The target is a protein from a Muldoonvirus phage, or possibly one domain of that protein. Its binding site spans strands, helices and loops, and mixes aromatic and aliphatic side chains with several acidic ones.

Target sequence: MSSKLNVRKFGIVKLKEMSDNAWLNIAGIDATSSTGIKLKKLEGQLIEDAVVFDEYDDGIYLDTWVDARALGAYCLPFSFFEVVSGEVE

The starting binder is a 121-residue nanobody: QVQLQESGGGLVQAGGSLRLSCTYSGQTSSIRTVGWFRQAPGKERETVATINVRRDYTQYADAVKGRFTISRDNAKDTVYLEMNSLKPEDTAVYYCASSPRGYFALSEVNWGQGTQVTVSS

Modelled complex:
């Protein structure tokens, strides 16, 4: 199998305040949509139990994203987050 | 470049089950995530479930957790949505969509045509 997800857990991360351009061009989310408005309400907030995924294909790095209960059914790019509590077990 | 075709929709009584299928074709090696979305009349389209087709990582909307299951069949380039314990509020047009990222980036989405699911009381 050539694809791999590397999983890291963080205790607490903070969703950064990002421009509408960053939301659209990095996360692929229209900041004025109902989805964008809902997720942008989390900006500046501490998000617990964040899980970070690093994806590789045939040993080549592809992408890093974050999942957390507060994000619902969405994941967001890792670059949108600031680590507040270091990586946990 | 990527084409998506939904099937399996229909009319079902409350408490019943349906299984939707989404078959993708074309430049399928670029697909990382497939999702199911739904849109009821007068409402915005909402996320139902997503799956990373390379590692079977899944996510679900709160409204469907425990009732719906998303899965994939690598050999058939197909993603399924098994819908159990259906309620009238699940009535909607269901769309499948694909993303070239490990997460669902809406601006890069390829959409299917949609399949109607109607749940009667």
């Amino acid at each position: 199998m050539s694809s791999k997800l590397n999983v890291r857990k963080f205790g607490i991360v903070k969703l950064k305040e990002m421009s509408d351009n960053a939301w659209l061009n990095i996360a692929g989310i229209d900041a004025t949509s109902s989805t964008g408005i809902k997720l942008k309400k989390l900006e500046g907030q501490l998000i617990e139990d964040a899980v970070v995924f690093d994806e590789y294909d045939d040993g080549i790095y592809l992408d890093t994203w974050v999942d957390a209960r507060a994000l619902g059914a969405y994941c967001l790019p890792f670059s949108f987050f600031e680590v507040v509590s270091g990586e946990v077990e | 470049q990527v084409q998506l075709q939904e099937s399996g929709g229909g009319l079902v009584q409350a408490g019943g089950s349906l299984r939707l299928s989404c078959t993708y074709s074309g430049q399928t090696s670029s697909i990382r995530t497939v999702g199911w979305f739904r849109q009821a009349p007068g409402k915005e389209r909402e996320t139902v479930a997503t799956i990373n087709v390379r590692r079977d990582y899944t996510q679900y909307a709160d409204a469907v957790k425990g009732r719906f299951t998303i899965s994939r069949d690598n050999a058939k380039d197909t993603v399924y949505l098994e819908m159990n314990s259906l309620k009238p509020e699940d009535t909607a047009v269901y769309y499948c969509a694909s993303s070239p990222r490990g997460y669902f980036a809406l601006s890069e989405v390829n959409w299917g045509q949609g399949t109607q699911v109607t749940v009667s009381s």

All structures and binding outcomes here are computed rather than measured. Numbering runs sequentially along each chain, without an antibody scheme. Each trial mutates the best design so far, called the template.

Trial 1 makes R54Q in the binder's CDR2 loop and A105P in CDR3. R54 rests against target S3 and forms a salt bridge with target D57, while A105 grazes target A27 and G28. The variant is predicted to improve binding, and it becomes the template. Q54 still touches S3, and binder R32 takes over the bridge to D57. P105 only brushes the target, and CDR3 loses hydrogen bonds to the backbone of target I26 and G28. The new charge pairing or a stiffer loop may outweigh that loss, but neither mutation can be credited alone.

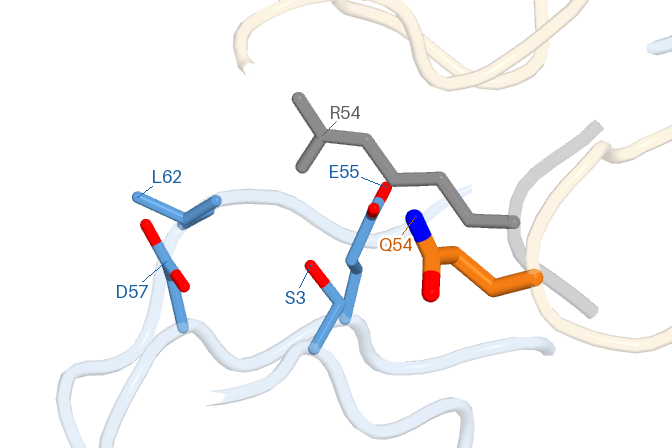
R54Q beside target S3, E55, D57 and L62, with the old side chain gray, the new one orange and target residues blue. In every panel, a dashed line is a polar contact in that particular model; the text follows the consensus of the predictions, so the two can differ.

Trial 2 pairs Y57W in CDR2 with R101T in CDR3. Y57 lies against target F53 and hydrogen-bonds to target D67, and R101 forms a salt bridge with target D63. The pair appears highly detrimental to predicted binding, and no reliable pose emerges. Tryptophan is bulkier and lacks tyrosine's hydroxyl, and threonine has no charge, so either could be responsible.

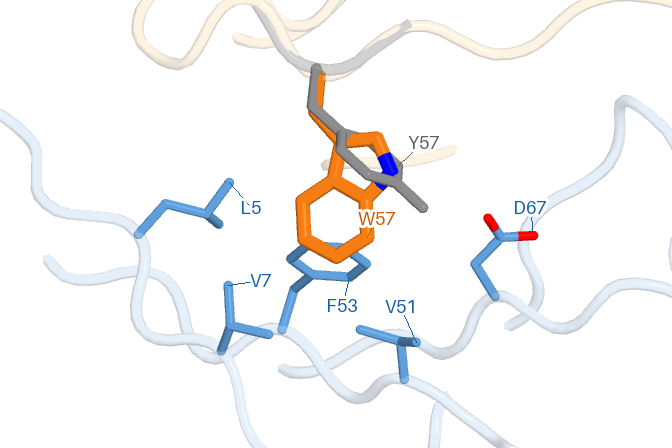
Y57W laid onto the template's pose, near target L5, F53 and D67.

Trial 3 combines R55Y in CDR2 with G102P in CDR3. R55 touches target L5, and G102 just reaches target W65 and C75. What the mutations do to modelled binding is weaken it sharply. Yet Y55 spreads across target S3, K4, L5 and E55 and hydrogen-bonds to the K4 backbone, while P102 meets W65. These contacts don't explain the drop, though proline may restrict a backbone that glycine leaves free.

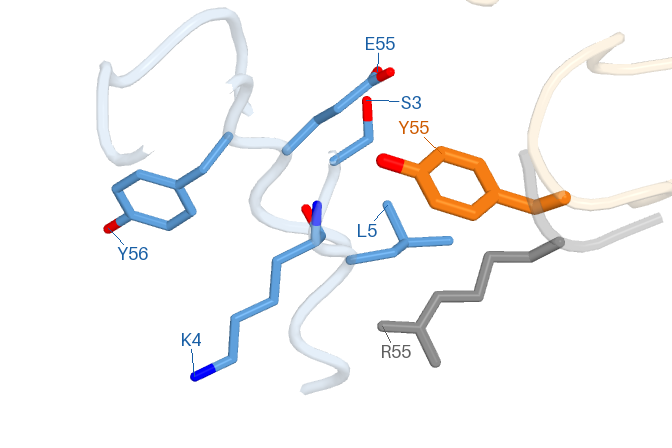
R55Y with target S3, K4, L5, E55 and Y56.

Trial 4 combines R55Y with G102Q, again replacing the arginine on target L5 and the glycine near target W65 and C75. For predicted binding this is a large benefit, and both mutations join the template. Y55 covers target S3, K4, L5 and E55 and hydrogen-bonds to the backbone of target Y56. Q102 settles against W65 and C75, and binder N52 gains a hydrogen bond to target E55. Only position 102 differs from trial 3, so glutamine is strongly favored over proline here, perhaps because it adds contact without locking the backbone.

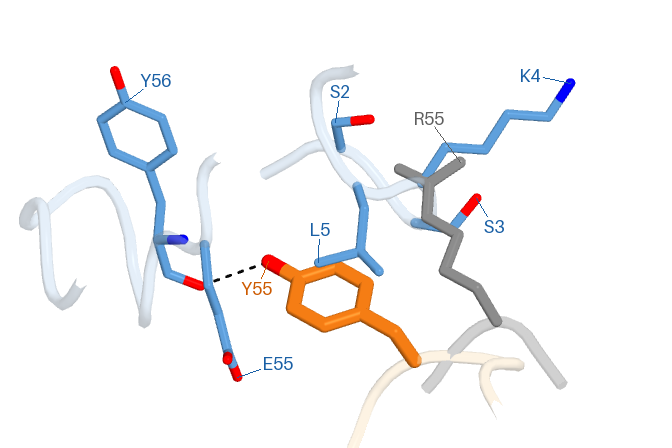
R55Y among target S2, S3, K4, L5, E55 and Y56.

Trial 5 makes Q59A in CDR2 and F104Y in CDR3. Q59 leans on target Y74 and hydrogen-bonds to its backbone, whereas F104 skims target A27 and G28. Relative to the template, the variant greatly reduces computed binding and cannot be placed with confidence. Losing glutamine's reach and amide seems the likelier cause, although the added hydroxyl at 104 may matter too.

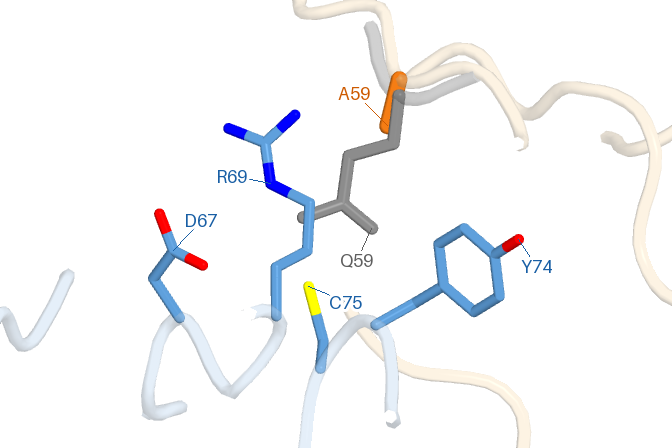
Q59A laid onto the template's pose, near target D67, R69, Y74 and C75.

Trial 6 introduces N52D in CDR2 and Y103S in CDR3. N52 hydrogen-bonds to target E55. Y103 sits among target I26, D63, W65, L76 and P77, with a hydrogen bond to D63. The combination appears very damaging to predicted binding, leaving no dependable pose. Aspartate would put a negative charge beside a glutamate, and serine is probably too small for the largely hydrophobic patch that tyrosine covers.

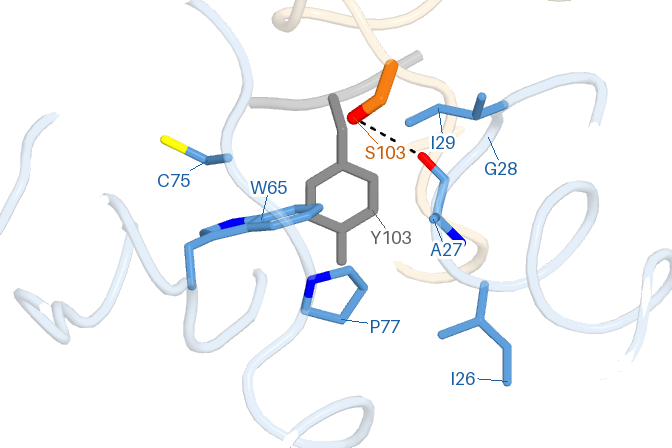
Y103S with target I26, A27, W65, C75 and P77.

Trial 7 moves a proline within CDR3 through Q102P and P105A. Q102 contacts target W65 and C75, and in this template P105 rests on target I26. The expected effect is much weaker binding, with the pose uncertain. That fits the earlier comparison of proline and glutamine at 102, and loosening the loop at 105 could add to the cost.

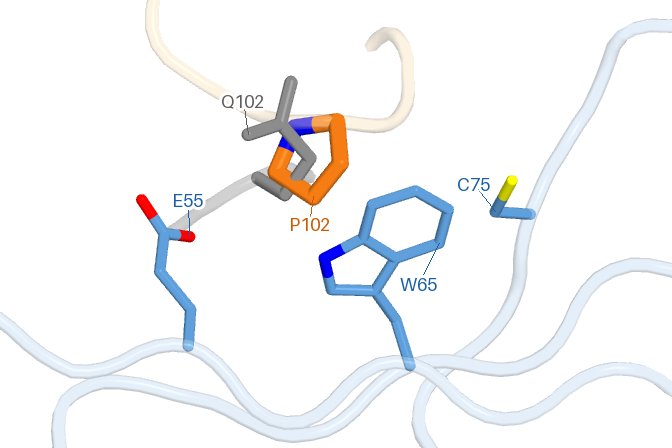
Q102P with target E55, W65 and C75.

Trial 8 couples Q102P with L106A, also in CDR3. Q102 lies on target W65 and C75, while L106 touches target L24 and shares a backbone hydrogen bond with it. For modelled binding, the pair is very harmful, and no convincing complex forms. Proline is again a suspect. Alanine could keep the backbone bond but would give up most of leucine's hydrophobic surface.

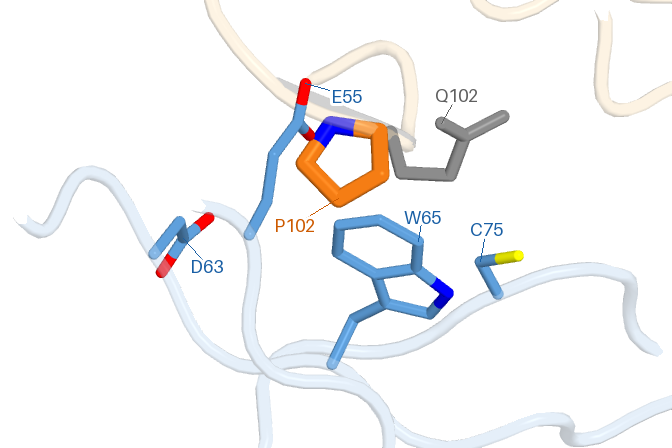
Q102P laid onto the template's pose, near target E55, D63, W65 and C75.

Trial 9 makes R32V in CDR1 and Y55V in CDR2. R32 forms salt bridges with target E55 and D57 and touches target L62. Y55 covers target S3 through L5 as well as E55. This variant cuts predicted binding steeply and has no trustworthy pose. Valine cannot pair with the acids, and it may be too short to span the surface under Y55.

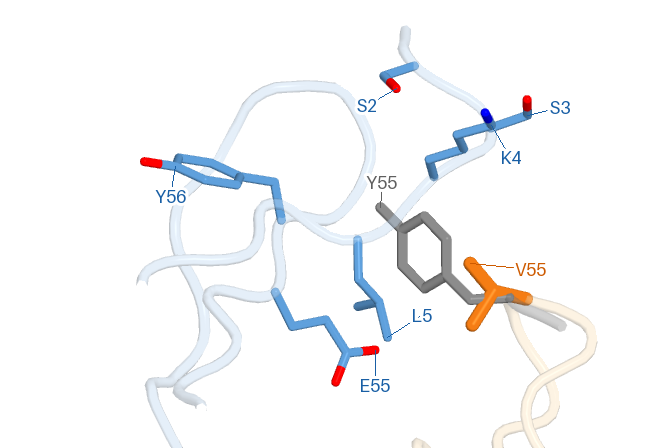
Y55V laid onto the template's pose, near target S3, K4, L5 and E55.

Trial 10 brings Y103V and P105T into CDR3. Y103 occupies the patch around target W65, L76 and P77, and both old residues touch target I26. The mutations appear strongly detrimental to computed binding, and the binder's placement is unresolved. Valine probably cannot stand in for a broad aromatic ring, and threonine removes proline's constraint on the loop.

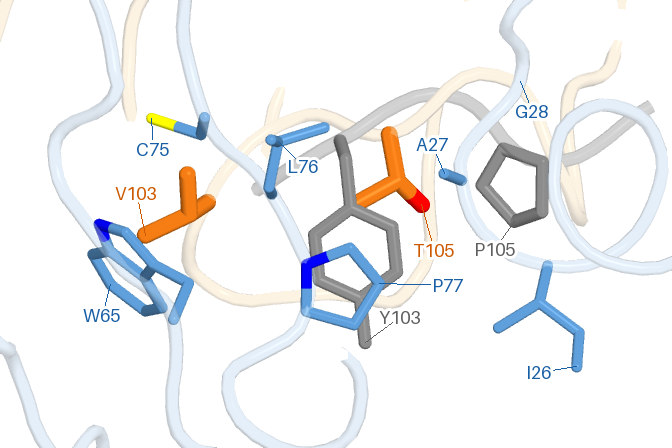
Y103V and P105T laid onto the template's pose, near target I26, W65, L76 and P77.

Trial 11 tests R101Y with Y103F. Both old residues engage target D63, R101 through a salt bridge and Y103 through a hydrogen bond. What this does to predicted binding is weaken it severely, with no reliable pose. Removing the charge and the hydroxyl together plausibly leaves D63 short of polar partners.

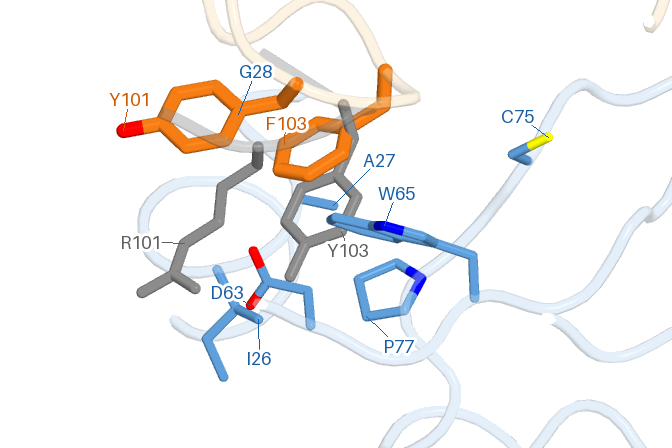
Y103F and R101Y with target I26, D63, W65 and P77.

Trial 12 puts Y103F alongside L106F. Y103 lies against target I26 and W65 and bonds to target D63, while L106 contacts target L24. For expected binding, the change is very harmful. F103 stays on target W65, L76 and P77 but loses I26 and D63. F106 still touches L24, though without the backbone hydrogen bond. Hydrophobic contact apparently does not make up for the lost polar bonds, but the two mutations' shares are unknown.

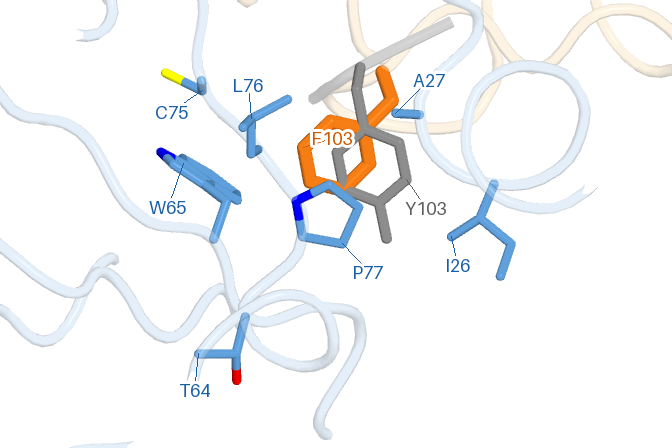
Y103F with target A27, W65, C75, L76 and P77.

Trial 13 makes Y55N and R101Q. Y55 lies across target S3 through L5 and bonds to the backbone of target Y56, and R101 pairs with target D63. The variant lowers modelled binding far below the template's and yields no credible pose. Both amides can form hydrogen bonds, but they probably replace neither the ring's surface nor the arginine's charge.

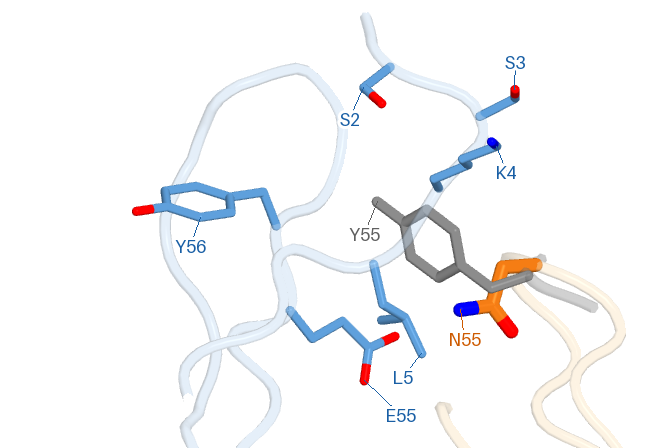
Y55N laid onto the template's pose, near target S3, K4, L5 and Y56.

Trial 14 exchanges residue types with R32Y and Y103R. R32 bridges target E55 and D57, and Y103 nestles by target W65 and P77. The swap appears highly unfavorable for predicted binding, and the pose is left in doubt. It likely mismatches both sites, offering a neutral ring to two acids and a charge to a mostly nonpolar patch.

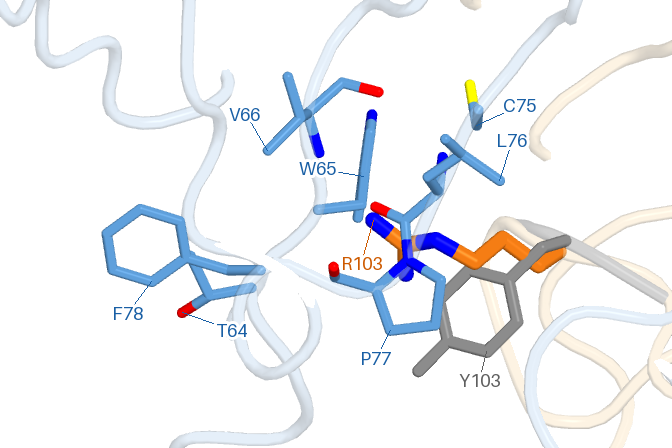
Y103R laid onto the template's pose, near target W65, C75, L76 and P77.

Trial 15 combines Y55R with S107T in CDR3. Y55 contacts target S3, K4, L5, E55 and Y56, and S107 hydrogen-bonds to the backbone of target N25. Together they weaken computed binding greatly. R55 keeps only L5, T107 hardly reaches N25, and binder N52 loses its bond to E55, although binder Q54 picks up S3. Thinner contact at either mutated position could explain the result.

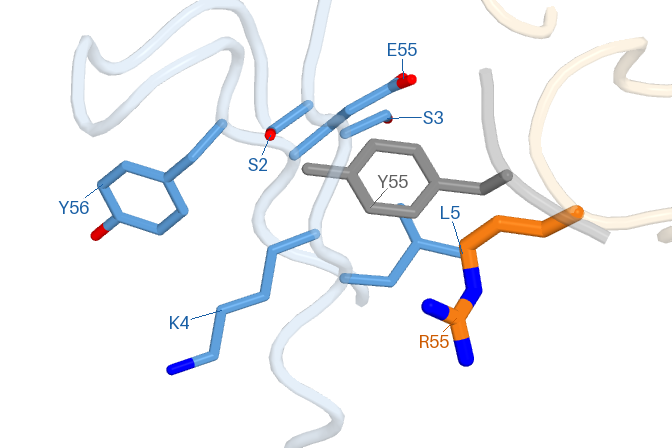
Y55R with target S3, K4, L5, E55 and Y56.

Trial 16 joins Y55R to Q102P, replacing the ring on target S3 through L5 and the glutamine on target W65 and C75. For predicted binding, this does great harm. The pose shifts, with R55 now meeting target F53 and forming a salt bridge with target D67. P102 retains W65 and C75 and CDR3 gains hydrogen bonds, but binder framework residue E44 loses target S33 and S34. The new contacts seemingly fail to compensate for those left behind.

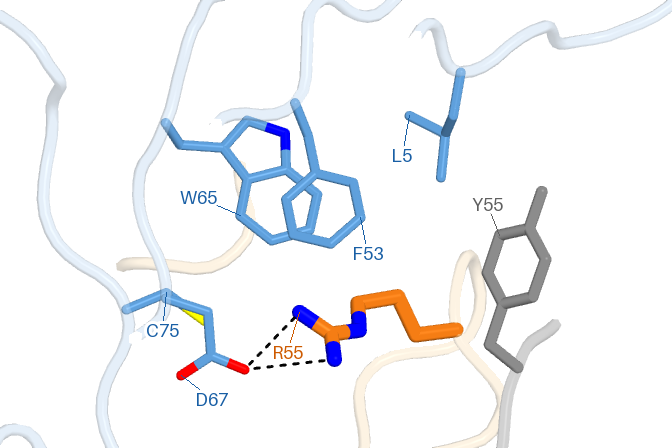
Y55R with the old binder laid onto the new pose, near target L5, F53, W65 and D67.

Trial 17 changes two CDR2 neighbors through Q54Y and Y55L. Q54 grazes target Y56 and D57, while Y55 covers target S3, K4, L5 and E55 and bonds to the Y56 backbone. The variant does essentially nothing to predicted binding, so the template stays. Y54 only brushes S3, L55 covers the same surface as tyrosine without the hydrogen bond, and binder R32 gains a hydrogen bond to S3. This suggests that packing matters more at 55 than the hydroxyl does.

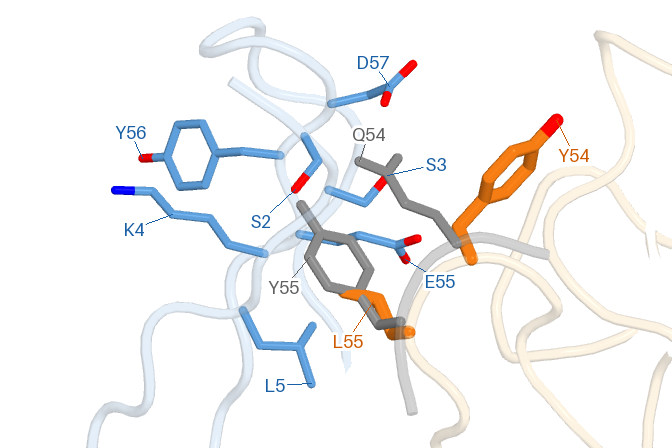
Y55L and Q54Y with target S3, K4, L5, E55, Y56 and D57.

The best design overall comes from trial 4 and carries R54Q, R55Y, G102Q and A105P. It is predicted to bind far better than the starting nanobody, and its interface is modelled with confidence.

Final sequence: QVQLQESGGGLVQAGGSLRLSCTYSGQTSSIRTVGWFRQAPGKERETVATINVQYDYTQYADAVKGRFTISRDNAKDTVYLEMNSLKPEDTAVYYCASSPRQYFPLSEVNWGQGTQVTVSS

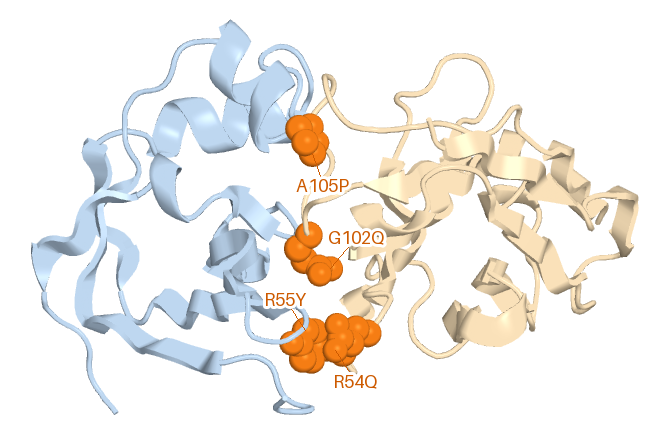
The whole final complex, with the target pale blue, the binder pale orange and side chains that differ from the start as orange spheres.

Because the mutations come in pairs, most lessons about single positions are inferences. The predictions favor a binder that covers the target's hydrophobic surface and gives the nearby acids partners. That means tyrosine at 103, with its ring against target W65, L76 and P77 and its hydroxyl on target D63, and glutamine at 102 against target W65 and C75. It also means arginine at 32 for target E55 and D57, arginine at 101 for target D63, and a neutral hydrogen-bond donor at 52 for target E55. Position 55 suits a sizeable hydrophobic side chain, tyrosine or leucine, across target S3 through L5, while position 54 seems more permissive.

Around these, the favored design keeps binder Y57 on target F53, Q59 on target Y74 and E44 on target S34, with P105, L106 and S107 running along target L24 through I26. The predictions argue most directly against proline at 102. They also disfavor variants that remove either key arginine, replace Y103 even with phenylalanine, or put a short side chain or arginine at 55.